# Nanobody design against deoxyuridine 5'-triphosphate nucleotidohydrolase

Target sequence: MPVESSCSIKFAKLSEKAFAPVRGSVQAAGYDLKSAYEYVIPGRGKELVKTDLQIQVPDGTYGRVAPRSGLAWKNHIDVGAGVIDADYRGNVGVVMFNHSDSDFKISPGDRVAQLICEKIAYPDLVEVKTLDSTERGDGGFGSTGTN

Starting nanobody: QVQLVESGGGLVQAGDSLRLSCAASGRTSGFQAAGWFRQALGKEREFVAVIELTPDFAYYTDSVKGRFTISRDNAKNTVYLQMNSLKPEDTAVYYCARLDPLLYSPSDLSDLADYWGQGTQVTVSS

Modelled complex:
Amino acid sequence: MPVESSCSIKFAKLSEKAFAPVRGSVQAAGYDLKSAYEYVIPGRGKELVKTDLQIQVPDGTYGRVAPRSGLAWKNHIDVGAGVIDADYRGNVGVVMFNHSDSDFKISPGDRVAQLICEKIAYPDLVEVKTLDSTERGDGGFGSTGTN
Amino acid sequence: QVQLVESGGGLVQAGDSLRLSCAASGRTSGFQAAGWFRQALGKEREFVAVIELTPDFAYYTDSVKGRFTISRDNAKNTVYLQMNSLKPEDTAVYYCARLDPLLYSPSDLSDLADYWGQGTQVTVSS
């Protein structure tokens, strides 16, 4: 397997309030994104938490804004949307839903999500009348429906 | 509750400049971004430029970067699009919009627009 030693994420700060993304460990799947501002997410509500970062992901990838496990499990925080197209150069925001009844407070510099670069394909769309069969397609439960 | 009125469109020759204005009236607080979109005949509406109010940041589609400048005058509740070095492919109806914050993809920007103007025609002849 060749080593891809030049794979990198480029980022720029849009304001002095931005915090650089950080990777918590060498093999962490993502880079922690930090809030640039103070927010209160109402119980049962949502908020767009700005990072004040622009990003450029490596060719052949897109950026995914994913939840942090602790916030999800302990604070009922969910991350919506989060598909960053490779050509997006706007402010990276974190759509945060609060599934609890209590307000959730965010301070500047708090880690609110993680950014993952994921490999992706860009296939052409081809319309056909029928699709190819698979071993499971027409049979449901194997080739005979009795197994 | 907010009304947006575009002006400044017209017929010009390639290489000319135009300045579009988008005046807002009614409720003008609470929006985090304003933008310009365009729709050429037979094509989908596309993103041109967006200015976010906090932080003060402008984002452009690649085809206009370096030629177009979005700006604002908060005292007049007006957003501008300065269009320099116009090309025939810039011919379109230009719409202004007020938006929720920027998210993720140029195609998503039109989905985030809460209010639209009626549009102003820009025609660039060669």

The target's site combines strand residues, including Leu48, Lys50 and Val95, with loops around Leu14 and from Ala81 to Asn91. The nanobody's CDR1 reaches Lys50, its CDR2 spans Leu14 to Asn91, and its CDR3 lies along Ala81 to Asp85. Numbering is sequential along each chain, not by an antibody scheme.

Every structure and outcome here comes from computation, not from an assay. Substitutions are always in the nanobody, and each variant is built on the best design so far and compared with it.

## CDR2 and the surrounding contacts

In F57K/L102V/S105V, the original Phe57 rests against the target's Leu14, Gln54 and Gly90, Leu102 grazes Leu48, Tyr88 and Asn91, and Ser105 hydrogen-bonds to Asp85. The variant is predicted to diminish binding sharply, and no reliable complex emerges. Valine cannot replace serine's hydrogen bond, and lysine brings charge near the target's Arg89; either could contribute.

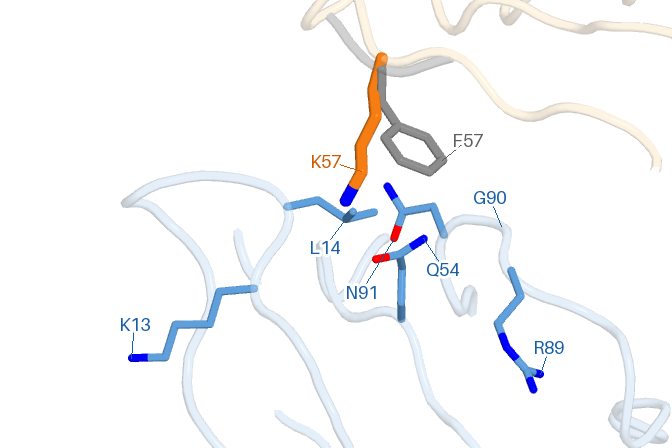
F57K laid onto the earlier pose near target Leu14, Gln54 and Arg89, with the old side chain gray, the new one orange and target residues blue. Here and below, any dashes link polar atoms that lie close in one sampled model; the text goes by what most predictions agree on, which may be fewer bonds.

Y59F removes the hydroxyl from a ring lying against the target's Arg89 and Gly90. It is expected to help, and becomes the best design so far. Phe59 keeps both contacts. The hydroxyl had no hydrogen bond to the target, so removing it may spare the cost of partly burying a polar group.

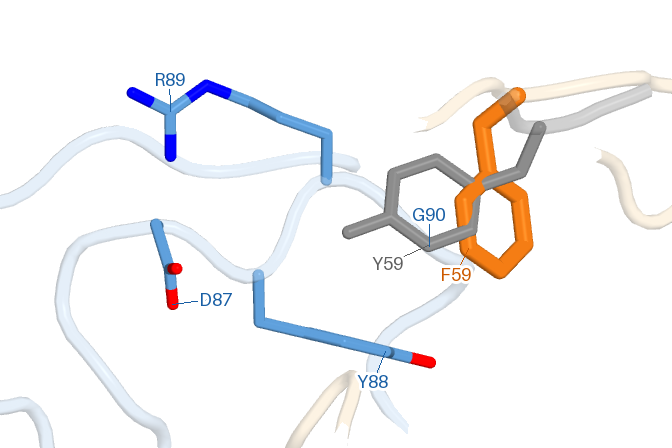
Y59F beside target Arg89 and Gly90.

A34S/T54N/F59Y/S110E restores that hydroxyl and replaces Thr54, which touches the target's Tyr37 and bonds to Lys50 through its backbone. Ala34 and Ser110 have no lasting target contact. The set is predicted to be very harmful, leaving the placement uncertain. Tyr59 was compatible with the starting pose, so the other substitutions probably share the blame.

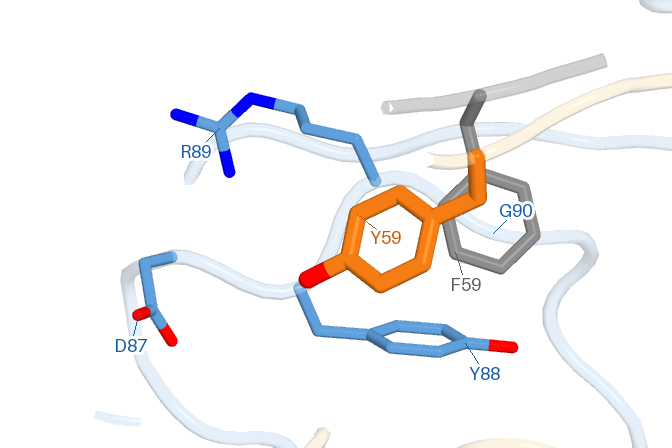
F59Y beside target Tyr88, Arg89 and Gly90.

P55K replaces a CDR2 proline that now sits against the target's Leu14 and Asp52. This is expected to hurt badly, and the complex cannot be modelled with confidence. Although lysine could in principle pair with Asp52, proline's compact shape and restraint of the loop seem to matter more.

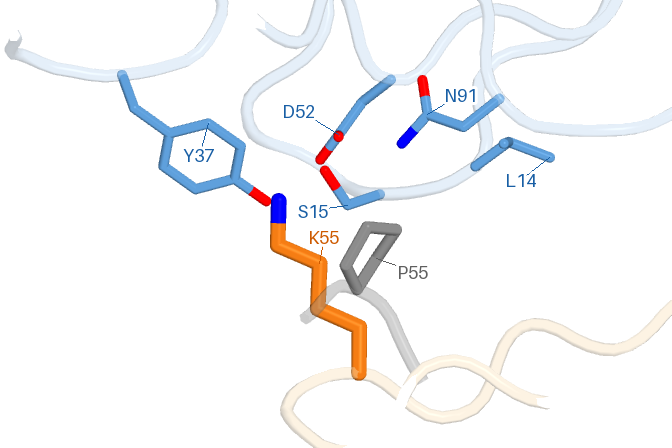
P55K laid onto the earlier pose near target Leu14, Ser15 and Asp52.

Q32D/E52S/L102M/P106K spans all three CDRs. Gln32 hydrogen-bonds to the target's Lys50, while Glu52 forms a salt bridge with that lysine and a hydrogen bond to Asn91. Leu102 skims Leu48, Tyr88 and Asn91, and Pro106 contacts Asp87 and Tyr88. Predicted binding falls steeply, with no dependable pose. Shortening both partners of Lys50 may dismantle the polar network, though no substitution is isolated.

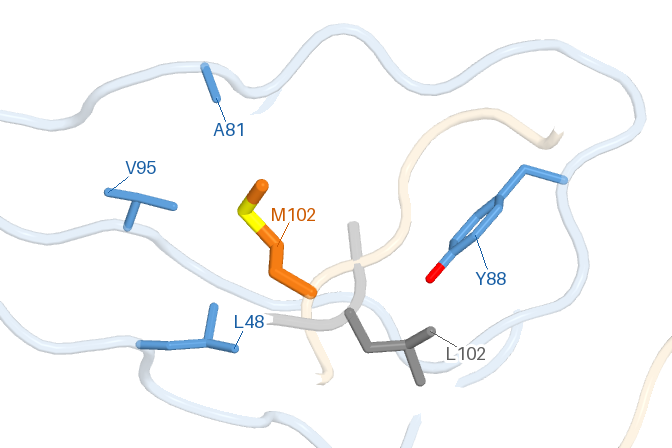
L102M among target Leu48, Tyr88 and Val95.

F57I/L103G/P106L alters three nonpolar contacts: Phe57 with the target's Leu14, Leu103 with Val95, and Pro106 with Asp87 and Tyr88. The combination is predicted to diminish binding greatly, and the nanobody finds no clear position. Glycine removes the side chain covering Val95 and may loosen CDR3, one plausible cause among several.

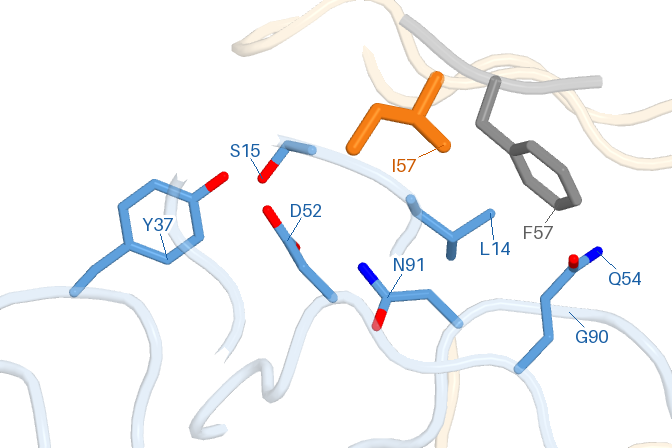
F57I near target Leu14, Gln54 and Gly90.

## The Ala81 to Asp85 loop and the Leu14 patch

Y104R replaces the nanobody residue with the most extensive contacts. Tyr104 nestles among the target's Val65, Ala81, Gly82, Val83, Ile84 and Gly93, pairs backbone to backbone with Asp85, and hydrogen-bonds to the Gly93 backbone. Arginine is expected to hurt severely, and no trustworthy pose remains. This largely nonpolar pocket probably suits a flat ring much better than a flexible, charged chain.

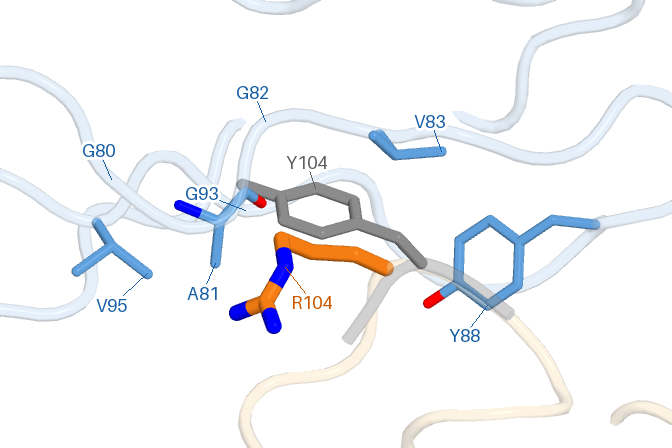
Y104R among target Ala81, Gly82, Val83 and Gly93.

F57R puts arginine where phenylalanine leans on the target's Leu14. It is predicted to be strongly harmful, with the binding mode unresolved. As with the earlier lysine, a long, positive side chain may sit poorly between Leu14 and the target's own Arg89.

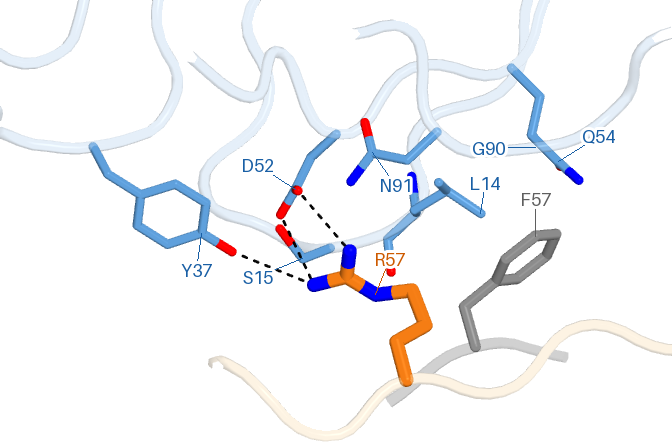
F57R near target Leu14, Gln54 and Gly90.

P55L/F57Y/Y104T/P106A changes both residues touching the target's Leu14, along with the pocket-filling Tyr104 and the proline against Asp87 and Tyr88. A large loss of binding is predicted, and modelling gives no convincing complex. Threonine is probably too small for the pocket, and losing two prolines could relax both loops.

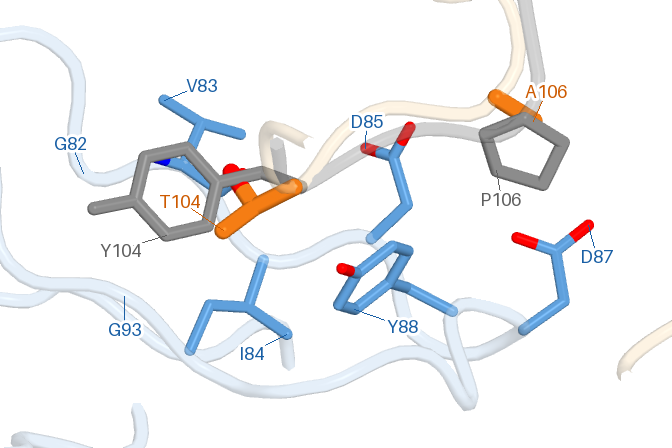
Y104T and P106A near target Val83, Ile84, Asp87 and Tyr88.

T54H/F57N/P106I replaces Thr54 at the target's Tyr37 and Lys50, Phe57 at Leu14, and Pro106 at Asp87 and Tyr88. This variant is predicted to boost binding and is carried forward. His54 keeps the backbone bond to Lys50 but leaves Tyr37, and Ile106 only brushes proline's former partners. Asn57 still touches Leu14 and adds a hydrogen bond to the Arg89 backbone.

Nearby, the nanobody's Leu53 gains a backbone bond to Lys50, while Glu52 settles against Gly90 and shifts its hydrogen bond to the backbone of Asn91. A better bonded CDR2 may explain the gain, but no single substitution can be credited.

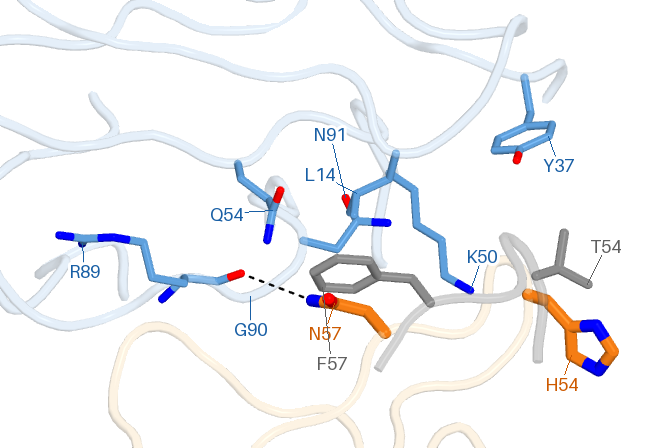
F57N and T54H near target Leu14, Tyr37, Lys50 and Arg89.

## Contacts at Leu48, Tyr88 and Arg89

P101Y/L102I/Y104F/S105T reworks CDR3, where Pro101 touches the target's Leu48, Leu102 makes a backbone bond to Tyr88, Tyr104 fills its pocket and Ser105 bonds to Asp85. Together they are expected to hurt considerably. Tyr101 hardly reaches Leu48, and Ile102 contacts Tyr88 without the backbone bond. Phe104 stays in the pocket and gains Val95, but loses Val65 and the hydrogen bond to Gly93. Thr105 still bonds to Asp85, while the nanobody's Leu53 lets go of Lys50. The lost hydrogen bonds may outweigh the new packing.

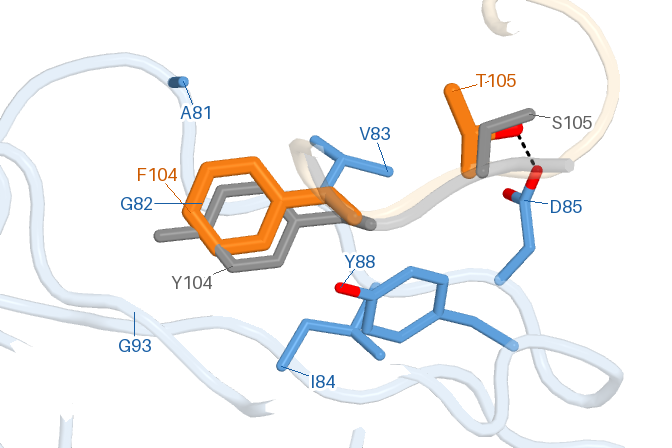
Y104F and S105T near target Val83, Asp85 and Gly93.

N57S shortens the asparagine that touches the target's Leu14 and bonds to the Arg89 backbone. Serine is predicted to be very harmful, and the pose is no longer well defined. It is probably too short to make either asparagine's bridge or phenylalanine's earlier packing contact.

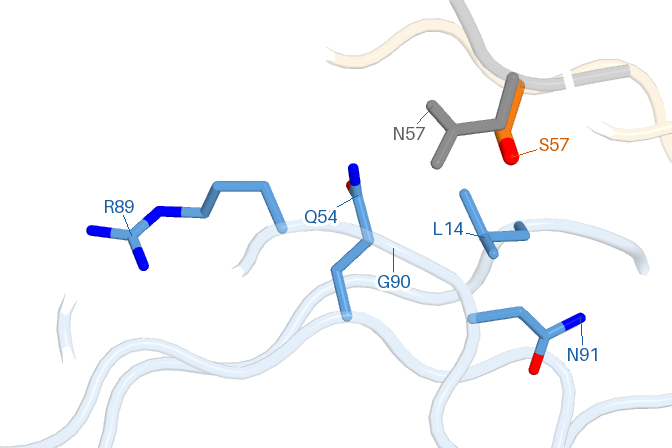
N57S near target Leu14, Arg89 and Gly90.

P101V exchanges the proline against the target's Leu48 for another small nonpolar residue. It is expected to hurt. Val101 still contacts Leu48, so the contacts do not explain the drop; in this background, proline may help shape CDR3.

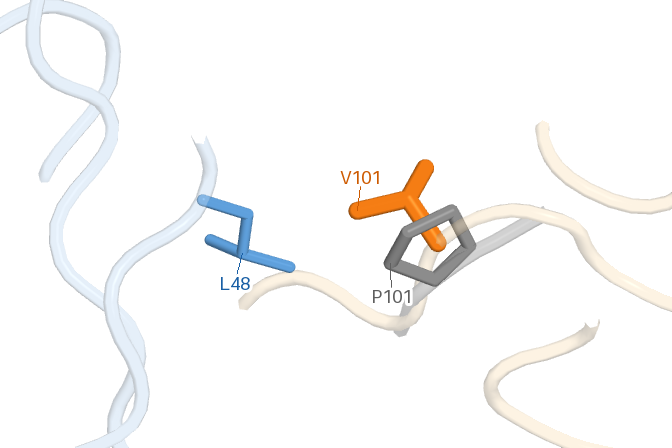
P101V beside target Leu48.

Q32E/N57T/Y104F changes three hydrogen-bonding residues, whose target partners are Lys50, the Arg89 backbone and the Gly93 backbone, respectively. The variant is predicted to diminish binding markedly and cannot be placed reliably. Glutamate could still pair with Lys50, but threonine lacks asparagine's reach and phenylalanine lacks the hydroxyl, so two backbone attachments may fail together.

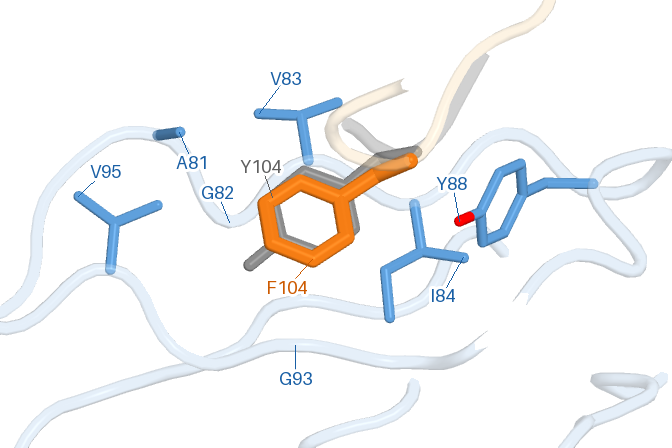
Y104F among target Ala81, Val83, Gly93 and Val95.

H54F/F59L/Y104D/I106F replaces His54 at the target's Lys50, Phe59 against Arg89 and Gly90, Tyr104 in the pocket, and Ile106 at the edge of Asp87 and Tyr88. The predicted harm is large, and no credible pose results. Burying aspartate in a nonpolar pocket is a likely liability, although the other substitutions could contribute.

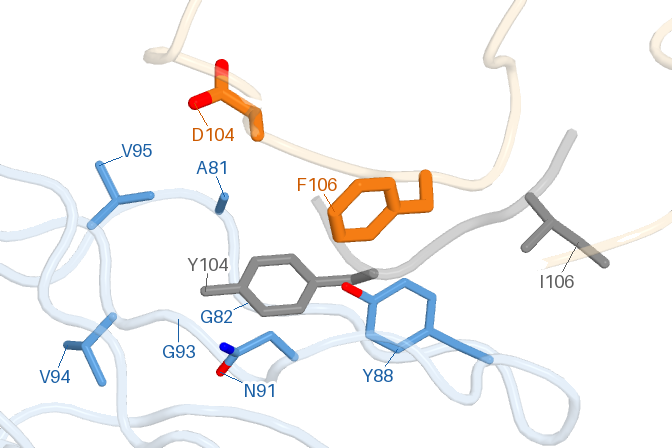
Y104D and I106F laid onto the earlier pose near target Ala81, Tyr88 and Gly93.

D56E/P101V/L109F/L112F combines the valine substitution at the Leu48 contact with changes to Asp56, Leu109 and Leu112, none of which steadily touches the target. It is predicted to be helpful and becomes the best design so far. Phe109 now lies against the target's Tyr88, while Glu56 and Phe112 still make no lasting contact. Val101 only grazes Leu48, Leu53 loses its bond to Lys50, and Tyr104 stops packing against Gly93 but keeps that hydrogen bond. The new aromatic contact is a plausible source of the gain, though it is not isolated. Since P101V alone is expected to hurt, the accompanying substitutions appear to offset or alter its effect.

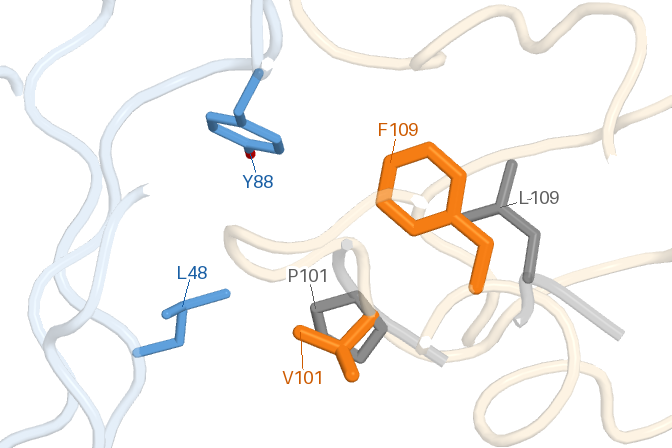
P101V and L109F near target Leu48 and Tyr88.

## The whole interface

The best design overall carries T54H/D56E/F57N/Y59F/P101V/P106I/L109F/L112F. It is predicted to bind far better than the starting nanobody, with a confidently modelled interface.

Final nanobody: QVQLVESGGGLVQAGDSLRLSCAASGRTSGFQAAGWFRQALGKEREFVAVIELHPENAFYTDSVKGRFTISRDNAKNTVYLQMNSLKPEDTAVYYCARLDVLLYSISDFSDFADYWGQGTQVTVSS

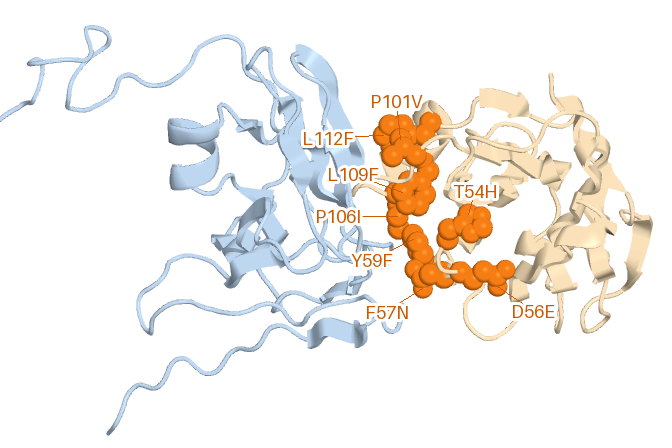
The final complex, with the target pale blue, the nanobody pale orange and side chains that differ from the start shown as orange spheres.

The predictions favor a CDR3 anchored by Tyr104, with its ring in the target's Val65 and Ala81 to Ile84 pocket and its hydroxyl available to the Gly93 backbone. Around it, they favor nonpolar Leu103 over Val95, a small hydroxyl at position 105 for Asp85, and Leu102's backbone bond to Tyr88. An aromatic residue at 109 beside Tyr88 is promising, on evidence from a combined variant.

On the CDR1 and CDR2 side, the favored design keeps polar Gln32 and Glu52 facing the target's Lys50 and Asn91, and a backbone bond from position 54 to Lys50. It has rigid Pro55 by Leu14, a ring without a hydroxyl at 59 over Arg89 and Gly90, and a neutral amide at 57 that reaches the Arg89 backbone.

The clearest things to avoid, each predicted to be very harmful alone, are lysine at 55, arginine or serine at 57, and arginine at 104. Every variant that replaces Tyr104 fares much worse, and valine at 101 is favored only in combination with other substitutions.